User: A phenylalanine wedged between a methionine and a glutamate marks this largely helical site on a bacterial carboxymuconolactone decarboxylase-like domain-containing protein. How does an antibody Fv meet it?

The target is: MLTYKIYNEETAPEYAKETLKGYTKKYGFIPNVMGVAAESQAALETYTNAVEVLGNSTLTPAEQQVLYLTVSYENECKYCVAAHTTVGKMFEVNDEVLNDLRNGKEVKDSKLNELIKFTRLVVKNRGRVNAEQVNAFIEAGYSKGNIFDVITVVATKTISNYINHIVETPVDNAFEANLWQGK

The starting Fv is: VH: EVQLVESGPALVKPTQTLTLTCSFSGFSLSDGINYFSWIRQPPGKALEWLALILIDSPGDYITYSSSLKTRLTISKDTSKSQVVLTMTNMDPVDTATYYCARKKGPTTPNGKPEYLWGRGTLVTVSS VL: QPVLTQPPSASGTPGQRVTISCSGSSSKIAGYDVSWYQQVPGTAPKLLIYGNSNRPSGVPDRFSGSKSATSASLAISGLQSEDEADYYCAAKDSGFLPQYVFGGGTKLTVL

Predicted starting complex, target first:
């Protein structure tokens, strides 16, 4: 049986040590998914850098957390739904929104709902959206750049969602209050 | 009626550990999500965020200022309606007014967040 | 570490409109959730704006907030002598977990 190691700053391959130290320094712990991702320099660095550069998006931090949770719900990642529910609360995403997302529901805020709907379409249809769907997103107040930000989030969360599917990554204590049993 | 009151020593010697207590009253933690922050302000200088604790379901969700993290601990005592900050290895540059602040997020889409600051407590660090 | 830069001072006369800016490193403020605080000397700060542009209950509409890709602004219209205070922007950084920062503050003088 193939087993997967959850690396820390001391046990990680040399290419991963500085990145994992960064998580501990900035956040106080290394999320288990990052400890697992350290098996691959490409996976760990791509995910970490993508989250960093998404900070240049006009999507607000709360909107980004909504996207992470939406994609993780659609990809059925129990680890990431628990993690992003917890982190969404830290970024002050409204509790009703978090609950709606965890249940696959539409949210009441119309602009945010258009972000969620567009993102769900991109994930479900593997990027195949029509002009009418794109126009609805733009008319809701999002930019052309935000279309590609959504794609960037989808790609980023696919890295962590799929790692967690293969590894069955255990949920960190920090996220245990928000466990998710699936769709 | 809704109140945050900071308490702790007015004078601390260098190298000592500071313990500050934020006592809250006039609201229930069970109705929504409560964010408590500690912020300090040296005399005549800018505000500096220190720590936040999110009080929700069973676990504490905590974030510290990355520059001060090794010196800070934030905790709660819900039975006493308190949030507590400790800061180790105090130095004269840590002389400041220390504020407790609370944010309660809206529980409905039409609600607005509630914000409250205590009046602050001055801590002087001097030998 | 994120840094928020404000002008150290601003001034205006009663009735005028004054704008106070808050900028981060060139591209980073776009992804920030910006708040504005008023602090009358000797008192605790009071929230004026949250979520880039929202006013809490009890804050007059002559206070307004806005954000572009590179800066955030607090505007005070119909300036009053009581508006003489220090003003701070604050931000919640994007990322895995939030980090909170304050700007250096702007002393507003009403002439």
């Amino acid at each position: 049986m193939l087993t997967y190691k959850i690396y820390n700053e001391e046990t990680a391959p040399e290419y991963a040590k500085e990145t994992l130290k960064g998580y501990t320094k900035k956040y106080g712990f290394i999320p288990n998914v990052m400890g697992v991702a350290a098996e691959s320099q490409a996976a760990l660095e791509t995910y970490t850098n993508a989250v960093e550069v998404l900070g240049n998006s006009t999507l607000t931090p709360a909107e980004q957390q909504v996207l992470y949770l939406t994609v993780s719900y659609e990809n059925e990642c129990k680890y990431c739904v628990a993690a992003h529910t917890t982190v969404g609360k830290m970024f002050e995403v409204n509790d009703e929104v978090l609950n709606d997302l965890r249940n696959g529901k539409e949210v009441k805020d119309s602009k945010l709902n258009e972000l969620i709907k567009f993102t769900r379409l991109v994930v479900k249809n593997r990027g195949r959206v029509n002009a009418e769907q794109v126009n609805a997103f733009i008319e809701a107040g999002y930019s052309k750049g935000n279309i590609f930000d959504v794609i960037t989030v989808v790609a980023t969360k696919t890295i962590s969602n799929y790692i967690n599917h293969i590894v069955e990554t255990p949920v960190d204590n920090a996220f245990e209050a928000n466990l998710w049993q699936g769709k | 009626e809704v109140q945050l009151v900071e308490s702790g020593p007015a004078l601390v010697k260098p190298t000592q550990t500071l313990t500050l207590t934020c006592s809250f009253s006039g609201f229930s933690l069970s109705d929504g999500i409560n964010y408590f922050s500690w912020i300090r302000q040296p005399p005549g200088k800018a505000l500096e965020w220190l720590a936040l604790i999110l009080i929700d379901s069973p676990g504490d969700y905590i974030t510290y200022s990355s520059s001060l993290k090794t010196r800070l601990t934030i905790s709660k005592d819900t039975s006493k309606s308190q949030v507590v900050l400790t800061m180790t290895n105090m130095d004269p540059v840590d002389t400041a007014t220390y504020y407790c602040a609370r944010k309660k997020g809206p529980t409905t889409p039409n609600g607005k967040p509630e914000y409250l600051w205590g009046r602050g407590t001055l801590v002087t660090v001097s030998s | 570490q994120p840094v928020l830069t404000q002008p150290p001072s601003a001034s205006g006369t009663p009735g005028q409109r004054v704008t106070i800016s808050c900028s981060g490193s060139s591209s980073k403020i776009a992804g920030y959730d910006v708040s504005w605080y008023q602090q009358v000397p000797g008192t605790a700060p009071k929230l004026l704006i949250y979520g880039n542009s929202n006013r809490p209950s009890g804050v007059p509409d002559r206070f307004s907030g806005s954000k572009s890709a590179t800066s955030a602004s607090l505007a005070i219209s119909g300036l009053q002598s009581e508006d003489e205070a220090d003003y701070y922007c604050a931000a919640k950084d994007s990322g895995f977990l939030p980090q909170y920062v304050f700007g250096g503050g702007t002393k507003l003088t009403v002439l």

Model: The light chain's CDR-L3 lies against that phenylalanine, F91, while heavy-chain loops reach nearby K89 and E92. All structures here are modeled, and every verdict on binding is a prediction from the computed interface, not a measurement. H: and L: mark heavy and light residues, numbered sequentially along each chain; target residues have no prefix. Each variant is compared with the reference, the best design so far.

User: What happens with H:Y61->W and L:L97->R?

Model: The variant ranks far worse. In the reference, H:Y61 of CDR-H2 rests on T86 and M90, and L:L97 of CDR-L3 on Y27, V87 and M90. The variant has no reliable pose. A bigger ring or a charge on this mostly nonpolar patch could each be responsible.

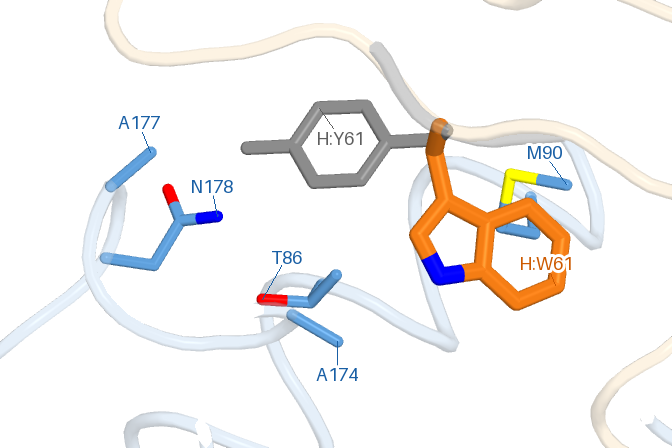
H:Y61->W overlaid on the reference pose near T86, M90 and N178, with the old side chain gray, the new one orange and target residues blue. Throughout, dashed lines are the polar contacts of just the one model drawn; only those that persist from model to model count as bonds in the text.

User: And L:G95->Y?

Model: Predicted affinity decreases sharply. This CDR-L3 glycine hydrogen-bonds to Q65 through its backbone, and with tyrosine the complex cannot be modeled confidently. The loop may lack room for a ring, or need glycine's backbone freedom.

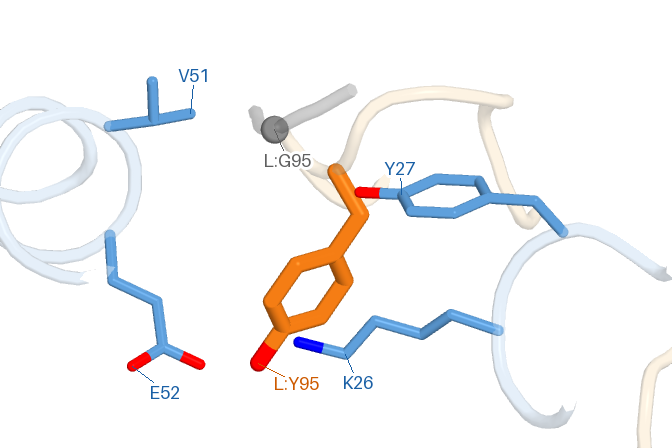
L:G95->Y with K26, Y27, V51 and E52.

User: What about L:K92->E?

Model: It is predicted to impair binding severely. The CDR-L3 lysine lies against F91, hydrogen-bonds to its backbone and forms a salt bridge with the target's E92. No dependable pose emerges with glutamate, which plausibly repels E92 and suits F91 poorly.

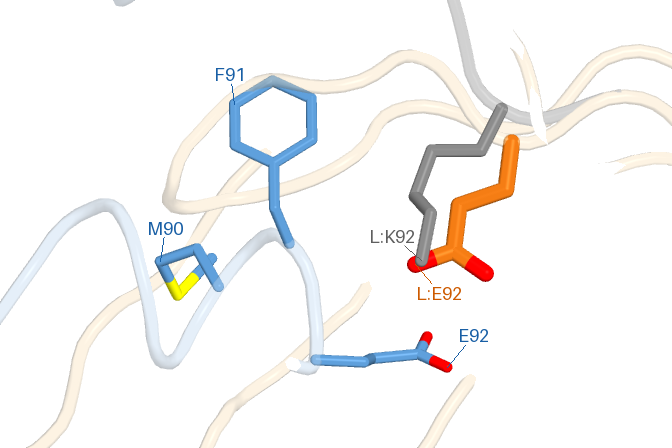
L:K92->E overlaid on the reference pose near M90, F91 and E92.

User: How do L:K92->M and L:P98->I fare together?

Model: They rank far worse, leaving the pose uncertain. Methionine cannot make the lysine's polar bonds, and isoleucine replaces a proline that sits on M90 and F91 and may brace CDR-L3. Neither can be blamed individually.

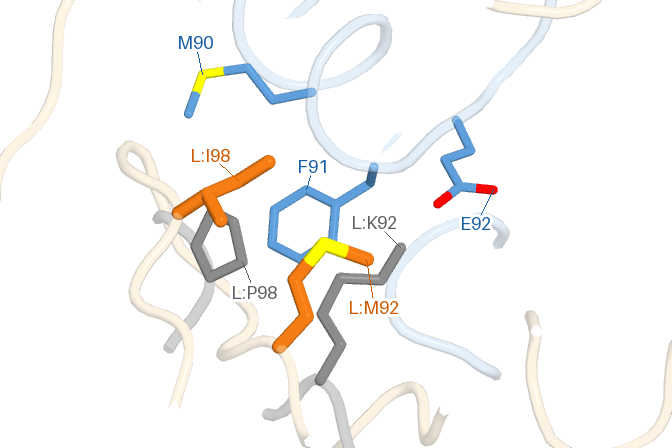
L:K92->M and L:P98->I with M90, F91 and E92.

User: In CDR-L1, what do L:S27->G and L:D33->Y do?

Model: Predicted affinity falls steeply. L:S27 hydrogen-bonds to N56 and L:D33 leans on P61, whereas the variant finds no convincing placement. Losing the hydroxyl or crowding P61 might explain it.

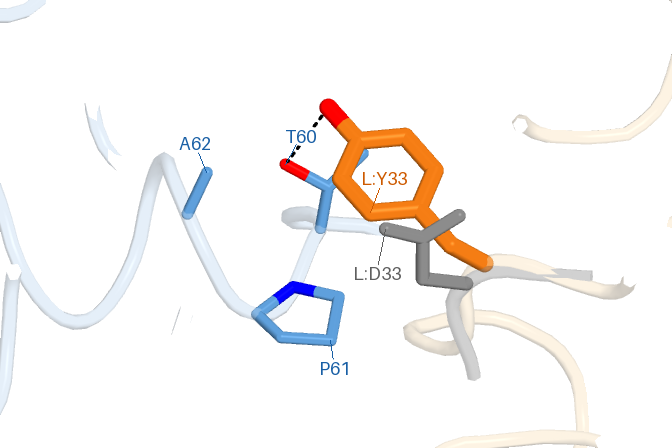
L:D33->Y with T60, P61 and A62.

User: And L:K92->L?

Model: It is predicted to improve binding and becomes the reference. Leucine keeps the contact with F91 while giving up the hydrogen bond and salt bridge. I infer that a compact nonpolar group suits the ring better than a charged one, and H:K103 of CDR-H3 is still there to pair with E92.

The surroundings shift too. L:F96 gains Y23, H:Y61 gains K89, and H:D56 comes near the like-charged D95. H:I33 and H:Y35 stop packing against K89, and H:L54 leaves M90.

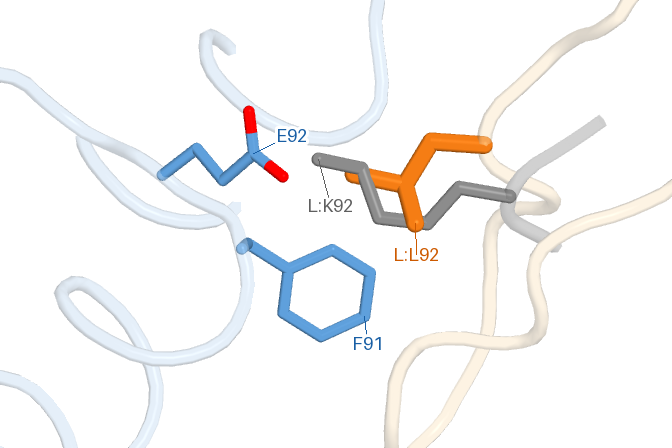
L:K92->L with F91 and E92.

User: What comes of H:L54->E with H:T107->K?

Model: Predicted affinity increases, so both join L:L92 in the reference. Glutamate at H:54, in CDR-H2, lies against K89 as leucine did. H:107, in CDR-H3, has no lasting target contact before or after. K89 trades its salt bridge with H:D56 for a hydrogen bond with H:S57, and H:D56 is no longer close to D95. L:K28 gains N56 and L:S94 gains G55, while L:L97 loses M90. An acid beside K89 is chemically sensible, but neither change is tested alone.

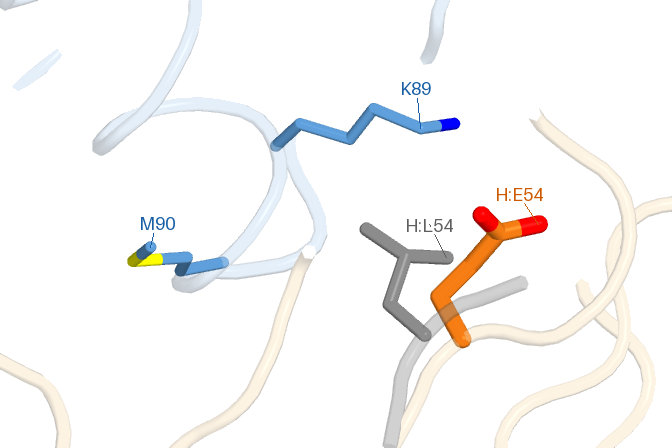
H:L54->E with K89 and M90.

User: What about L:S94->G?

Model: That ranks far worse. The CDR-L3 serine nestles against G55 and P61 and hydrogen-bonds to Q64; glycine only grazes P61 and F91. L:K28 also loses N56, and L:F96 loses E52, suggesting that this small side chain helps seat the light-chain loops.

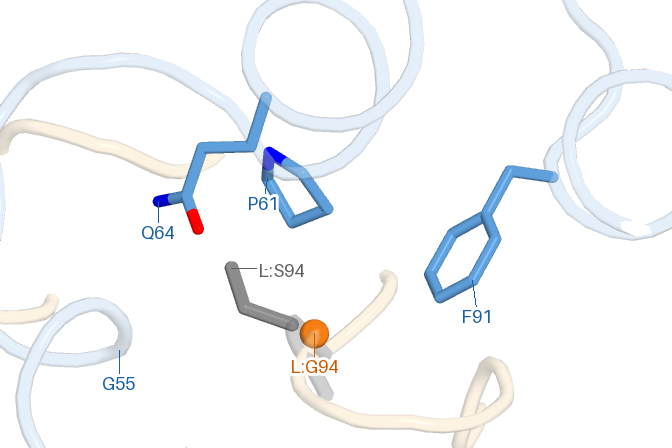
L:S94->G with G55, P61, Q64 and F91.

User: And H:P106->A with L:A30->G?

Model: The pair is predicted to impair binding greatly. In CDR-H3, the proline just brushes N94, while alanine makes a backbone hydrogen bond to it. In CDR-L1, glycine gives up most of alanine's contact with T58. Framework residue H:K69 loses K26 and Y27, and L:K28 loses N56. Lost packing or looser loops may outweigh the new bond.

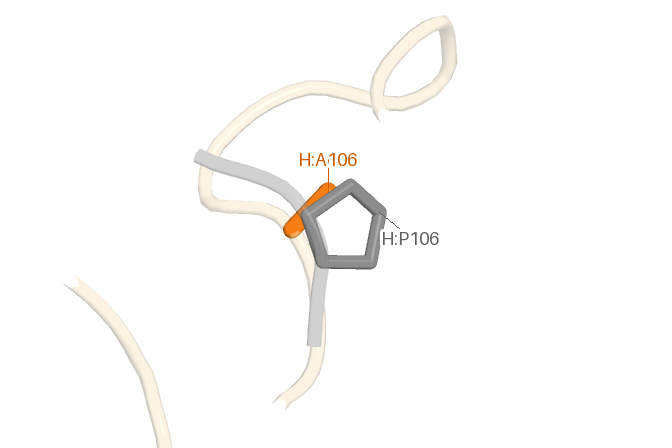
H:P106->A, with no target residue near enough to be drawn.

User: How do H:S57->R and L:Y100->F compare?

Model: Predicted affinity is about unchanged, and the reference stays. Arginine replaces the serine's hydrogen bond to K89 with packing on K89 and D95 and a salt bridge to D95, but brings positive charge near K89. In CDR-L3, phenylalanine loses the tyrosine's hydrogen bond to E92. Gains and losses may cancel.

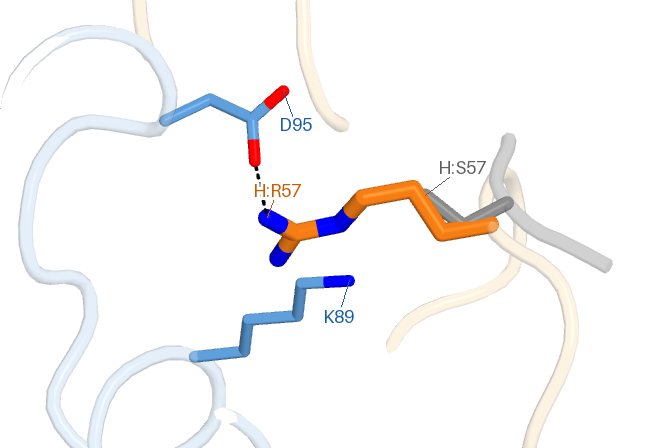
H:S57->R with K89 and D95.

User: What about L:L92->W and L:D93->Y?

Model: This variant ranks far worse. The leucine now fits against both P61 and F91, which the aspartate only skims. No trustworthy pose is found with the adjacent aromatics, perhaps because they overfill that space.

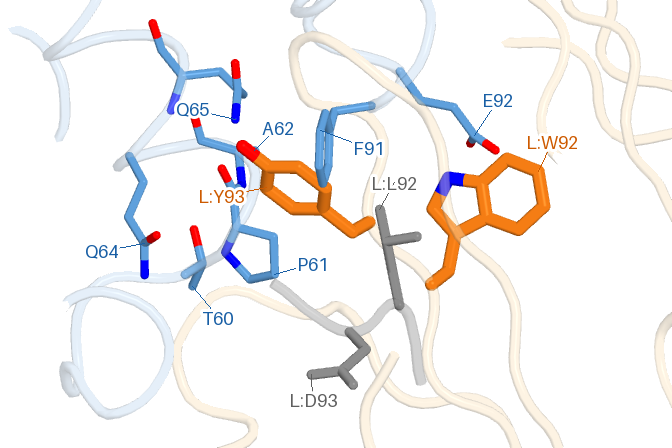
L:L92->W and L:D93->Y overlaid on the reference pose near P61, Q64, Q65, F91 and E92.

User: And L:F96->V?

Model: A large decrease in affinity is predicted. In the reference, this CDR-L3 ring sits among Y23, K26, Y27, T48, V51 and E52. The valine variant cannot be placed with confidence, probably because valine is too short to fill that hollow.

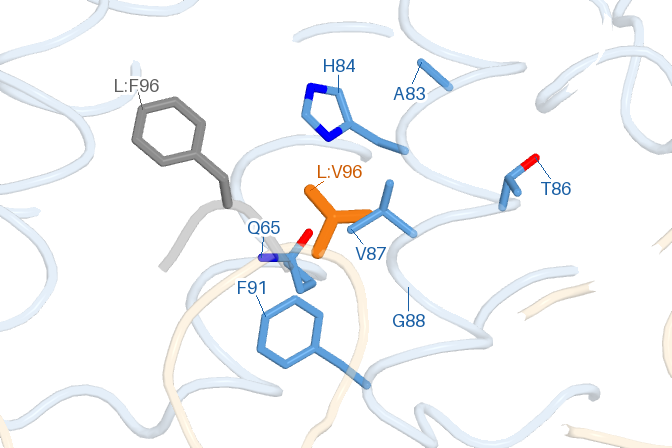
L:F96->V overlaid on the reference pose near Q65, H84, V87 and F91.

User: What does L:G95->F do?

Model: It ranks far worse, without a credible pose. The glycine now makes only faint contact with V51, Q65 and F91. As with tyrosine, crowding or a disturbed loop shape seems likelier than a lost contact.

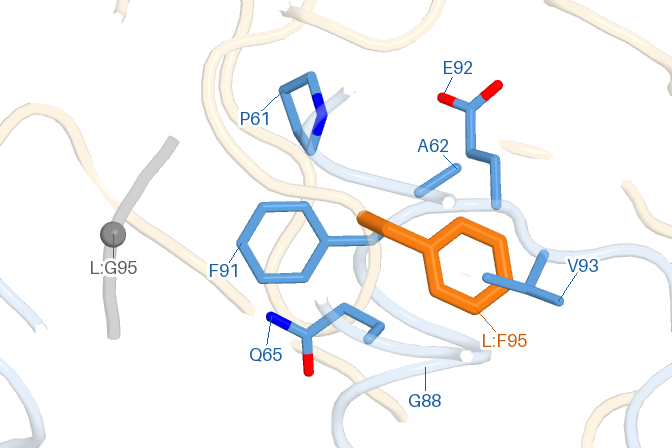
L:G95->F overlaid on the reference pose near P61, Q65, F91 and E92.

User: And H:D60->K with L:L92->I?

Model: The variant ranks about level, so neither change is kept. Either residue at H:60, in CDR-H2, hardly reaches M90. Isoleucine holds F91 but loses P61. Elsewhere H:S66 gains K26, H:K69 gains G28 and L:K28 gains G55, while L:A30 loses T58, L:S94 loses G55 and L:F96 loses K26. The contacts seem to redistribute without net benefit.

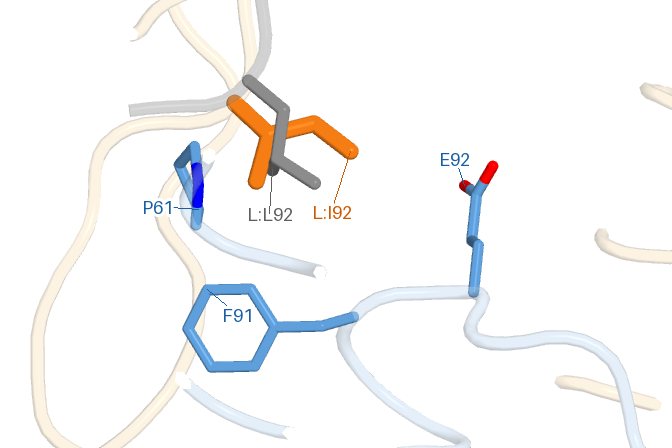
L:L92->I with P61, F91 and E92.

User: Which design comes out best?

Model: The one carrying L:K92->L, H:L54->E and H:T107->K. It ranks far better than the start, and its predicted interface is confident.

Its sequence is: VH: EVQLVESGPALVKPTQTLTLTCSFSGFSLSDGINYFSWIRQPPGKALEWLALIEIDSPGDYITYSSSLKTRLTISKDTSKSQVVLTMTNMDPVDTATYYCARKKGPKTPNGKPEYLWGRGTLVTVSS VL: QPVLTQPPSASGTPGQRVTISCSGSSSKIAGYDVSWYQQVPGTAPKLLIYGNSNRPSGVPDRFSGSKSATSASLAISGLQSEDEADYYCAALDSGFLPQYVFGGGTKLTVL

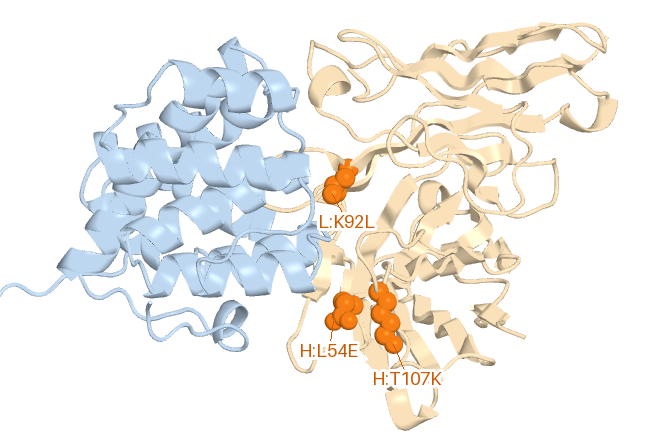
The whole final complex, with the target pale blue, the binder pale orange and side chains that differ from the start as orange spheres.

User: So what does this target want from a binder?

Model: The predictions favor a closely fitted CDR-L3: a medium, branched nonpolar residue at L:92 against F91, serine at L:94 for Q64, glycine at L:95, and a large aromatic at L:96 between Y27 and V51. L:L97, L:P98 and H:Y61 cover V87, M90 and F91, and L:A30 meets T58, though these are only changed in pairs.

The charged edge takes polar partners in the model: H:E54, H:S57 and H:Y35 at K89, and H:K103 and L:Y100 at E92.

The predictions argue against an acid at L:92, rings at L:95, paired aromatics at L:92 and L:93, and trimming L:S94 to glycine or L:F96 to valine.